Interviewer: The target is the bacterial transcriptional coactivator p15 (PC4) C-terminal domain-containing protein. Both structures and binding effects here are computed, not measured: each effect comes from a predicted interface score, not an experiment.
Target sequence: MRFEFERSATEKLVIEDTEYKGRELVTLRIYFLADNEEWLPTKKGVTFKREQLEEVLAALTKIKNGG
Starting nanobody: EVQLVESGGGLVQPGGSLRLSCAASGVTGFVYLSGWFRQAPGKGREFVATHYGQSSSGRTNYADSVKGRFTISRDNAGNSVYLQMNSLRAEDTAVYYCLFIALDEKNYGDLEYYWGQGTQVTVSS

Computed backbone of the complex, before any changes:
């Protein structure tokens, strides 16, 4: 699954899941538009194991509700 | 240590074909994409083709100027990426660079851009 959020004409935030060596990963990463033709991932981002997702969601929920 | 070695460049007549290879060693993290960029004399480096993901059946993308003539492919077992270039034109003359964008496991899983040294492609009669 992949979700994209525009940040500007040349940057987007991409939230997606992937698999690597039998492990499921979740990535939040900024992509930039190269040459108006191809989106490339940047060094601005994080990757974590899918089993950490509940902990991340709990933290984000607290931030959304103001703590 | 990550090393990318390009090969397959050379001199070819218009209408001819070349196959570029890029062998990556030491890339142990997740590969977001691999691909090819090129740089003609006096110009900036420009996008040619990308292959997303770890499998040979991953998504591909091409610059408009090469669509239908160039094909990118990948060998997952060898960490290699290839560019088949058909129907070559003088405007394809450039140094071709391979690129791997991958997580660097030694740097806490930070993403890194790995570039090759480049291979010259010259299309001339």
């Amino acid at each position: 699954m992949r979700f994209e959020f525009e940040r500007s004409a040349t940057e987007k935030l991409v939230i997606e899941d992937t698999e690597y060596k039998g492990r499921e990963l979740v990535t939040l990463r900024i992509y930039f538009l190269a040459d108006n033709e191809e989106w490339l991932p940047t060094k601005k981002g994080v990757t974590f194991k899918r089993e950490q997702l509940e902990e991340v969601l709990a933290a984000l929920t607290k931030i959304k509700n103001g703590g | 240590e990550v090393q990318l070695v390009e090969s397959g460049g050379g001199l070819v007549q218009p209408g001819g074909s070349l196959r570029l290879s890029c062998a990556a060693s030491g890339v142990t993290g997740f590969v977001y994409l691999s691909g090819w960029f090129r740089q003609a004399p006096g110009k900036g480096r420009e996008f040619v083709a990308t292959h997303y993901g770890q499998s040979s059946s991953g998504r591909t993308n091409y610059a408009d100027s090469v669509k239908g003539r160039f094909t990118i492919s990948r060998d997952n077992a060898g960490n290699s990426v290839y560019l088949q270039m058909n129907s070559l034109r003088a405007e394809d003359t450039a140094v071709y660079y391979c690129l791997f964008i991958a997580l660097d496991e030694k740097n806490y899983g930070d993403l890194e851009y790995y570039w090759g040294q480049g291979t010259q492609v010259t299309v001339s009669s």
The first design carries F30→I + E112→D. What happens?

Designer: Predicted binding is reduced. Numbering simply runs along each chain. F30, in CDR1, packs against target T18 and Y20, while E112, in CDR3, forms a salt bridge with target K43. The new model gives no reliable placement for either replacement, so the contacts cannot explain the loss. Isoleucine does give up an aromatic ring, which may matter beside Y20. The starting design remains the working design.

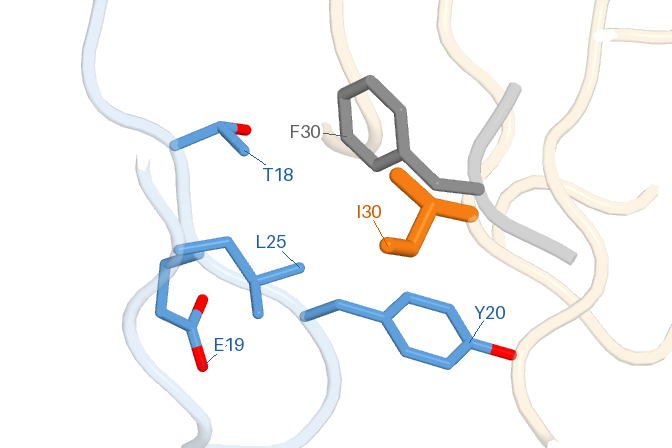
F30→I near target T18, E19, Y20 and L25, with the old side chain gray, the new one orange and the target's residues blue. These views use one predicted model apiece and draw its polar contacts as dashes; the description keeps to bonds found in a majority of the models.

Interviewer: Next come Y52→H in CDR2 and Y108→L + G109→S in CDR3. How does that design fare?

Designer: It shows a predicted gain and becomes the working design. Y52 hydrogen-bonds to target E38 and the backbone of W39; H52 keeps only the E38 bond. The new contacts are in CDR3, where Y108 and G109 had no steady partners. L108 packs on target L25 and T47, and its backbone bonds to T47. S109 bonds through its backbone to R29 and through its side chain to the backbone of T47. A greasy leucine probably suits L25, though the three mutations are not separated.

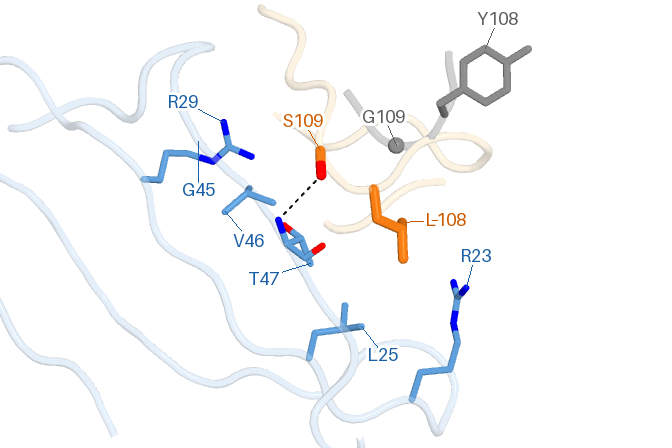
Y108→L and G109→S near target R23, L25, R29, G45, V46 and T47.

Interviewer: Now Y32→I in CDR1 joins D104→P in CDR3. What changes?

Designer: There is another predicted gain, and both mutations are carried forward. Y32 hydrogen-bonds to target R29 and packs on R29, Y31 and P41. I32 keeps only the P41 packing, and residue 104 has no steady contact before or after. Elsewhere, binder E105 gains a hydrogen bond and packing with target Y20, and S109 packs on V46. Compact, greasy isoleucine may suit P41, but the direct contacts alone do not explain the gain.

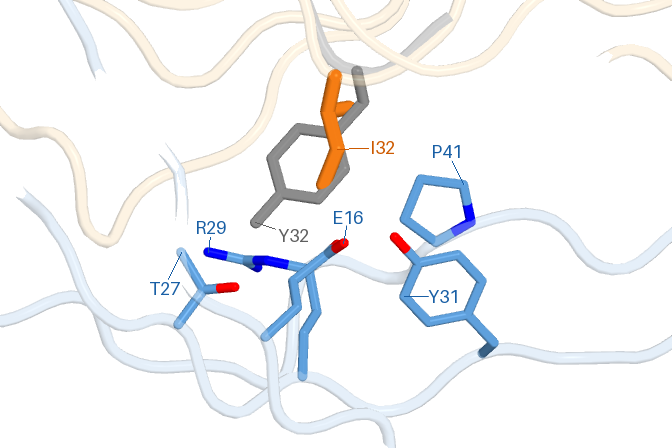
Y32→I near target E16, T27, R29, Y31 and P41.

Interviewer: R59 in CDR2 sits near target R2, two positive charges together. What does R59→L + L108→S do?

Designer: It brings a large predicted loss, so the working design stays. L59 removes the like-charge pairing but makes only a marginal contact with R2. S108 loses the packing on L25 and T47 and the backbone bond to T47, while neighbouring S109 loses its contacts with R29, V46 and T47. Small, polar serine is probably a poor filler for leucine's greasy spot, although R59→L could contribute too.

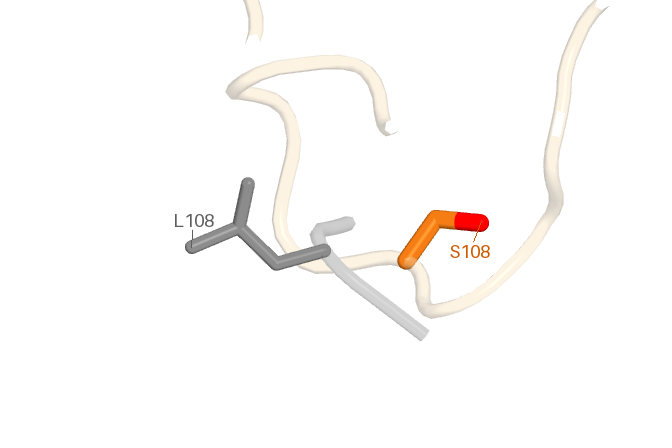
L108→S, with no target residue close enough to be drawn.

Interviewer: And I101→S + S109→T, both in CDR3?

Designer: Predicted binding is reduced, and neither mutation is kept. I101 packs on target P41; S101 hardly reaches it. T109 retains the contacts of S109 with R29, V46 and T47, yet L108 loses its packing on T47 and L111 its packing on R29. Y113 gains packing on P41. The likeliest reason is serine's smaller greasy surface at 101, but the pairing leaves that open.

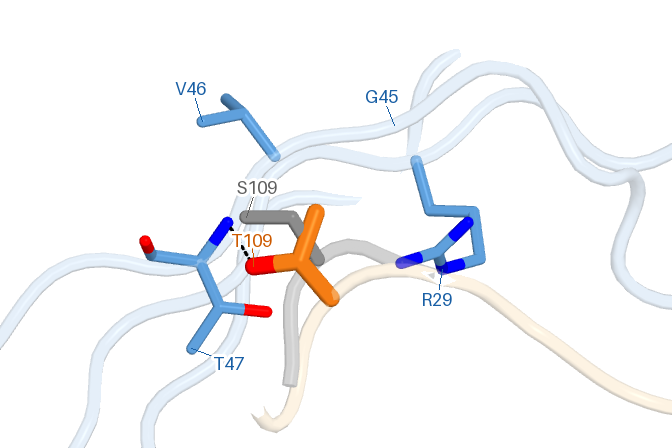
S109→T near target R29, G45, V46 and T47.

Interviewer: I32→L keeps the side chain greasy, while Y113→E puts a negative charge in CDR3. What is the result?

Designer: This is a predicted loss, so I32 and Y113 remain. L32 still packs on target P41, as I32 does. Y113 uses its side chain to hydrogen-bond to the backbone of P41, and E113 makes no steady contact. Losing that bond is a plausible cause, though a subtler effect of L32 cannot be excluded.

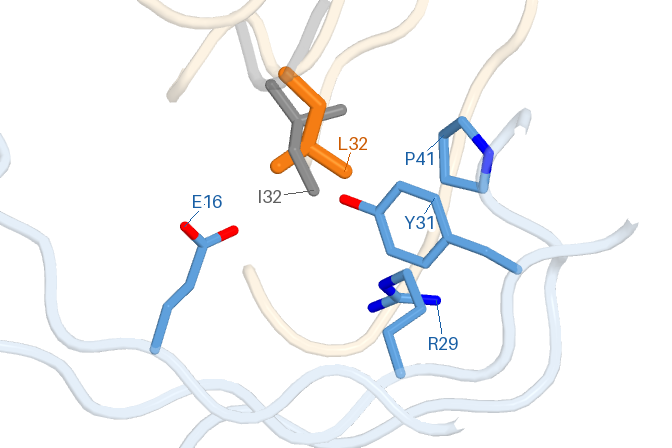
I32→L near target E16, R29, Y31 and P41.

Interviewer: Three CDR3 positions change together next: E105→S + E112→A + Y113→L. What does the prediction say?

Designer: It says a large loss, and the working design stands. Before the change, E105 contacts target Y20 and forms a salt bridge with K21, E112 forms one with K43, and Y113 bonds to the backbone of P41. Afterwards the model cannot place the replacements reliably. All three lose the polar groups that made those bonds, which may be costly in combination; no single culprit emerges.

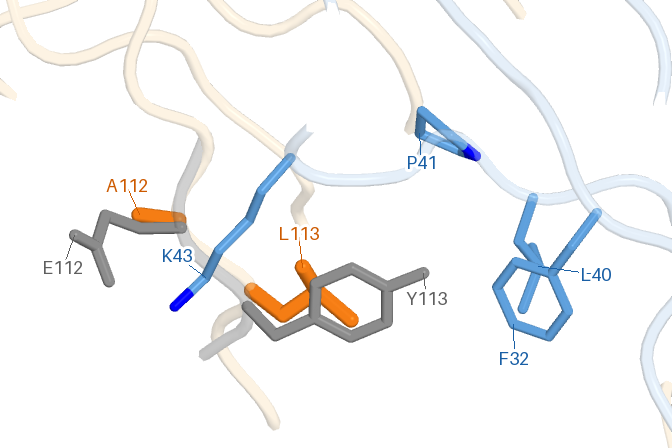
Y113→L and E112→A near target F32, L40, P41 and K43.

Interviewer: What about G29→S in CDR1 with E105→D + E112→L in CDR3?

Designer: Predicted binding is essentially unchanged, so the working design is not replaced. G29 has a backbone hydrogen bond to target Y20, which S29 reduces to a marginal contact. D105 keeps the contacts with Y20 and the salt bridge to K21, as expected from its retained negative charge. L112 loses the salt bridge to K43, and L111 stops packing there, while F30 gains packing on L25. That gain may offset some of the losses.

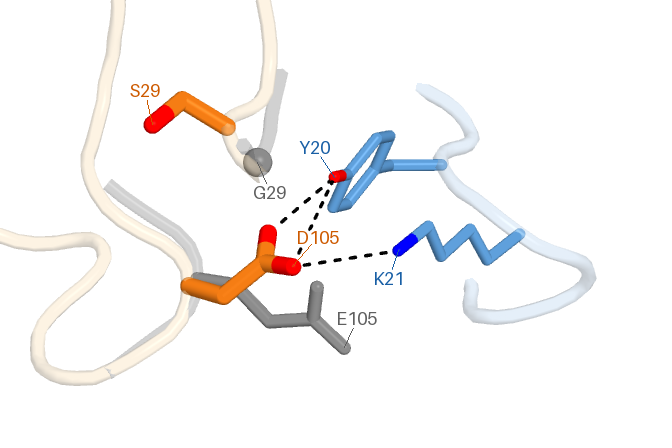
E105→D and G29→S near target Y20 and K21.

Interviewer: G29→K + F30→W enlarges two neighbours in CDR1, and Y113→F removes a hydroxyl in CDR3. Where does that lead?

Designer: To a large predicted loss; none of the three is adopted. G29 bonds through its backbone to target Y20, F30 packs on T18 and Y20, and Y113 bonds to the backbone of P41. The new model offers no dependable placement for any replacement. Added bulk in CDR1 may be hard to fit, but phenylalanine also lacks the hydroxyl for Y113's bond, so the cause stays unresolved.

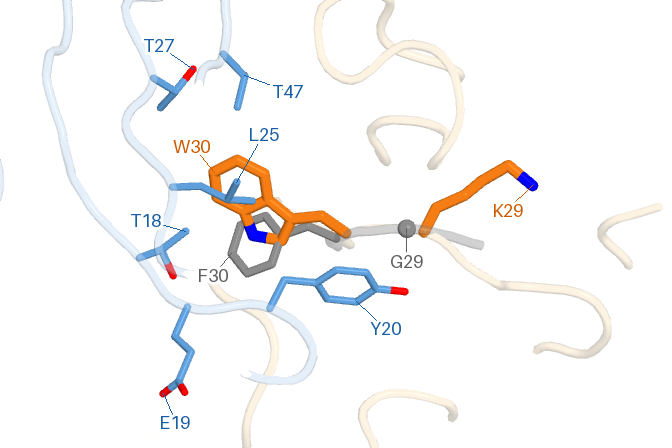
F30→W and G29→K near target T18, E19, Y20, L25, T27 and T47.

Interviewer: L33→R puts a positive charge in CDR1, near target E38, alongside I101→F + L103→I in CDR3. How does this one do?

Designer: Predicted binding is reduced, and the working design stays, despite several new contacts. L33 packs on target L40. R33 instead forms a salt bridge with E38, bonds to the backbone of W39 and packs on P41, but it also sits near positively charged R2. F101 packs on L40 as well as P41, while residue 103 stays marginal. L111 loses packing on R29, and Y113 loses its bond to P41. Repulsion from R2 may offset the E38 attraction.

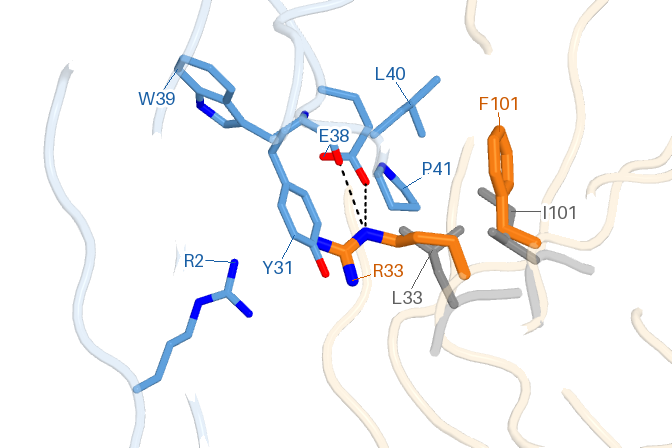
L33→R and I101→F near target R2, Y31, E38, W39, L40 and P41.

Interviewer: G29→S returns, now with D110→N + E112→D in CDR3. Any effect?

Designer: Predicted binding holds level, so nothing is carried forward. S29 again reduces the backbone bond to target Y20 to a marginal contact. Residue 110 only grazes R29 in either form, and D112 preserves the salt bridge with K43. Aspartate's matching charge plausibly explains why that last swap is tolerated here.

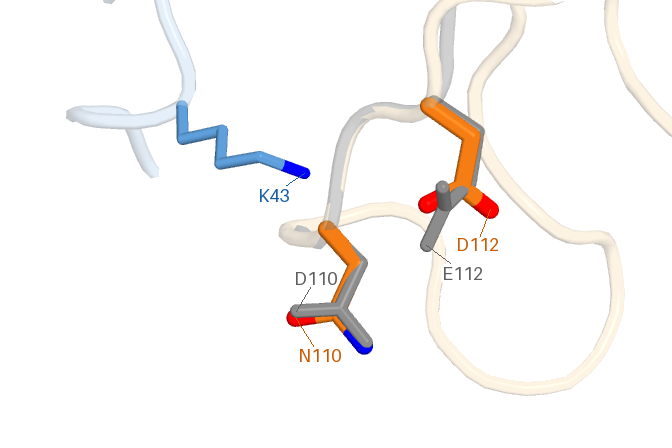
E112→D and D110→N near target K43.

Interviewer: Then F30→Y + L33→M in CDR1 and E105→V in CDR3. What do they do?

Designer: Together they leave predicted binding about the same, and the working design is kept. Y30 packs on target T18 but no longer on Y20. M33 packs on P41 as well as L40, consistent with its greasy character. V105 keeps packing on Y20 but loses the hydrogen bond there and the salt bridge to K21. I32 loses its P41 packing, while D110 gains a salt bridge with K43, so losses and gains may balance.

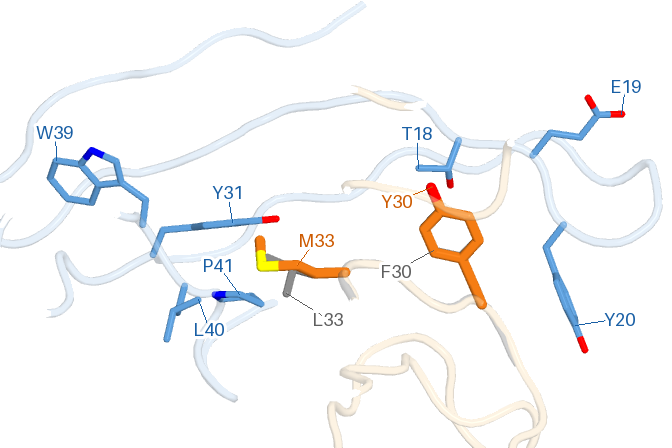
L33→M and F30→Y near target T18, E19, Y20, Y31, W39, L40 and P41.

Interviewer: Two tyrosines come next: R59→Y in CDR2 and S109→Y in CDR3. What follows?

Designer: A large predicted loss follows, and both are dropped. Y59 removes the like charge near target R2 but makes only a slight contact. Y109 loses the steady bonds to R29 and T47 and the packing on V46. L108 also stops packing on T47, and L111 loses its backbone bond to K43. Tyrosine is probably too bulky for serine's place, though R59→Y may share the blame.

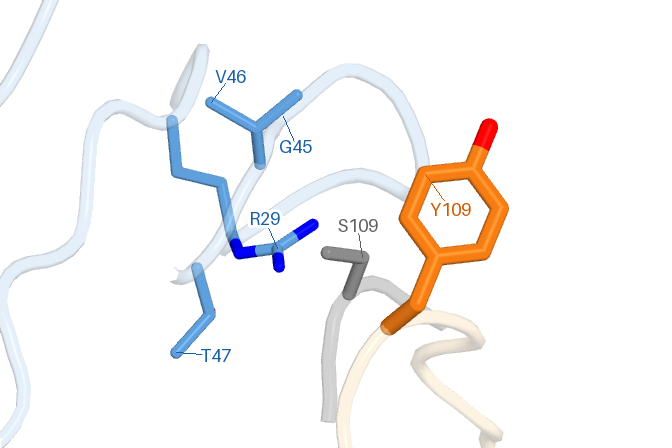
S109→Y near target R29, G45, V46 and T47.

Interviewer: T50→H in CDR2 and L108→Q in CDR3 both bring in larger or more polar side chains. How does the design rank?

Designer: Far below the working design in predicted binding, so T50 and L108 stay. T50 hydrogen-bonds to and packs on target E38; L108 packs on L25 and T47 and has a backbone bond to T47. Neither replacement is placed reliably. Polar glutamine probably suits the greasy contact with L25 less well, but the effect of T50→H is not isolated.

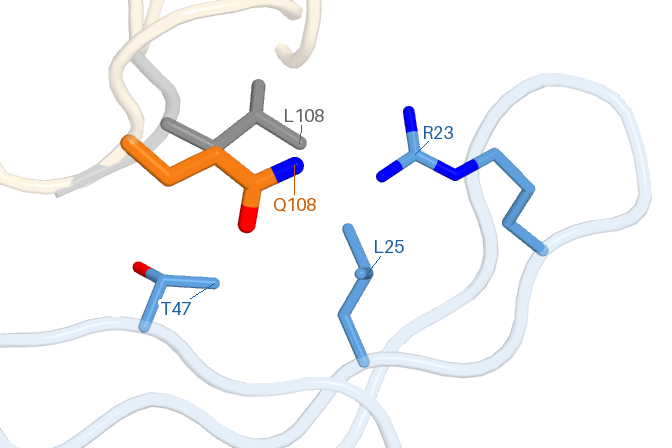
L108→Q near target R23, L25 and T47.

Interviewer: F30→N + I101→D replaces two greasy side chains with polar ones. What is predicted?

Designer: A large loss is predicted, and neither mutation is retained. F30 packs on target T18 and Y20, and I101 packs on P41. The model settles on no trustworthy position for N30 or D101. Both give up greasy surface, and aspartate adds a charge beside proline, a likely but unseparated handicap.

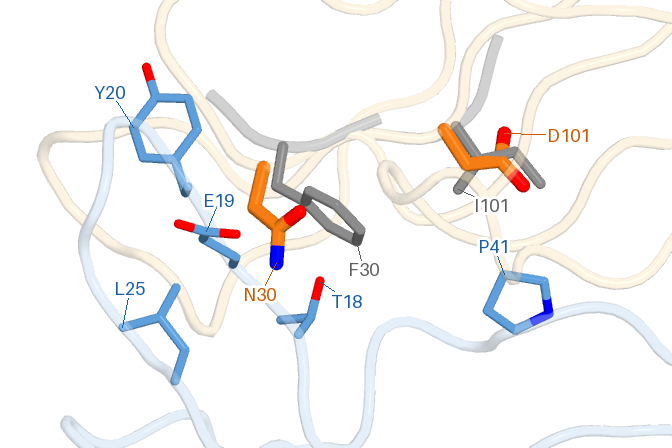
F30→N and I101→D near target T18, E19, Y20, L25 and P41.

Interviewer: F30→L in CDR1 is paired with A102→E in CDR3. Does that alter binding?

Designer: Yes, there is a predicted gain, and both mutations enter the working design. L30 keeps the packing on target Y20 but gives up T18. Residue 102 has no steady target contact in either form. Y113 gains packing on L40. Leucine may offer enough greasy surface for Y20 with less bulk, but these contacts do not fully explain the improvement or separate the two mutations.

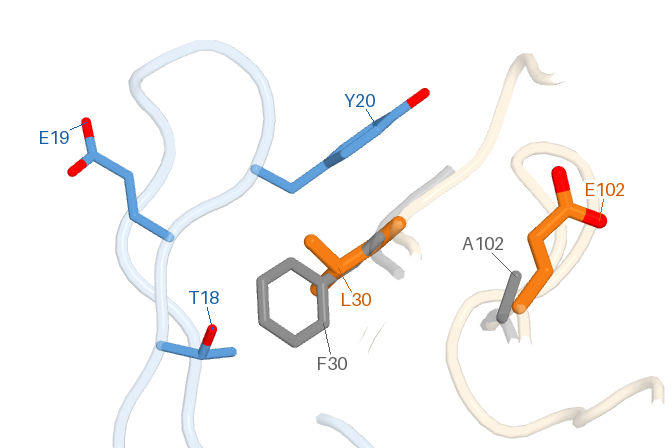
F30→L and A102→E near target T18, E19 and Y20.

Interviewer: From there, L30→N is tried with S109→D + L111→V in CDR3. What comes of it?

Designer: Predicted binding is reduced, so L30, S109 and L111 remain. N30 still packs on target Y20 and adds a hydrogen bond to T18. D109 keeps its contacts with R29, V46 and T47, and D110 gains a salt bridge with K43. V111 loses packing on R29 but keeps its contacts with P41, T42 and K43. Valine's shorter side chain may explain that missing contact, but the gains elsewhere make the overall loss hard to explain.

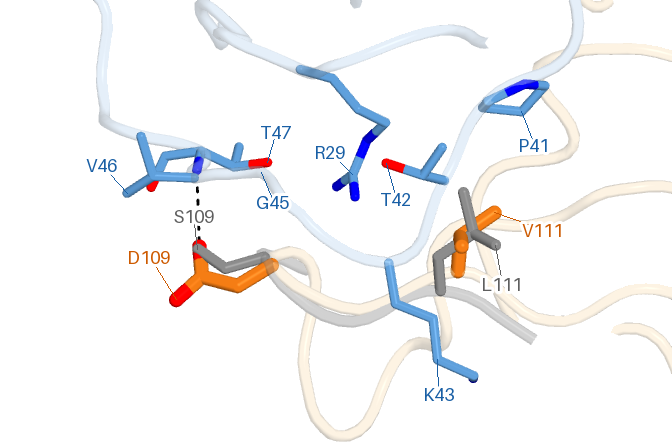
L111→V and S109→D near target R29, P41, T42, K43, G45, V46 and T47.

Interviewer: And L33→Y in CDR1 with S109→T in CDR3?

Designer: The result is a large predicted loss, and the working design stays. Y33 keeps packing on target L40 and adds packing and a hydrogen bond to E38. T109 keeps all the contacts of S109. But F47 loses packing on D35, T50 its hydrogen bond to E38, and N61 its packing on E38. The larger tyrosine may disturb these neighbours, though S109→T is also present.

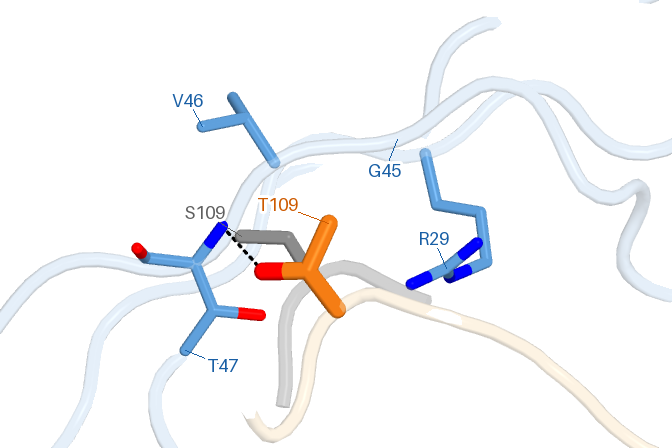
S109→T near target R29, G45, V46 and T47.

Interviewer: Which design stands as the overall best?

Designer: It is the working design with F30→L, Y32→I, Y52→H, A102→E, D104→P, Y108→L and G109→S. Against the start, it shows a large predicted gain.
Final nanobody: EVQLVESGGGLVQPGGSLRLSCAASGVTGLVILSGWFRQAPGKGREFVATHHGQSSSGRTNYADSVKGRFTISRDNAGNSVYLQMNSLRAEDTAVYYCLFIELPEKNLSDLEYYWGQGTQVTVSS

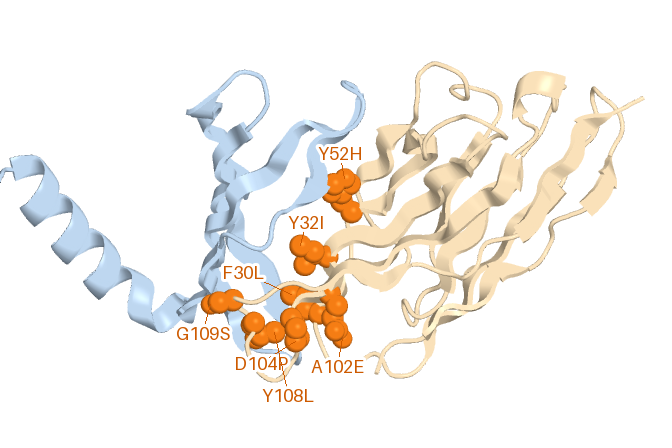
The whole final complex, with the target pale blue, the binder pale orange and the side chains that differ from the start shown as orange spheres.

Interviewer: What does this target want from a binder?

Designer: The predictions favor greasy side chains of moderate size over target L40 and P41: I32, L33 and I101. Methionine is tolerated at 33, in company, while arginine and tyrosine there appear only in losing designs. At 101, serine, phenylalanine and aspartate all do too. Y113 is worth keeping for its bond to the backbone of P41; glutamate, leucine and phenylalanine all accompany losses.

At the other end, L30 suits Y20, and L108 suits L25 and T47. Serine and glutamine at 108 both coincide with large losses. S109 should stay small: threonine, aspartate and tyrosine all sit in losing designs, even though the first two keep its contacts.

Along target E37 and E38, polar T50, H52 and N61 supply hydrogen bonds. Negative E105 and E112 suit K21 and K43, but neither salt bridge looks indispensable, since designs without one or the other can hold level.

Avoid bulk at G29, where serine is tolerated but lysine appears in a large loss. Don't assume that removing R59's like charge near R2 helps: leucine and tyrosine there both accompany large losses. Most of these mutations were tested in combination, so each lesson is a computed tendency, not proof about a single residue.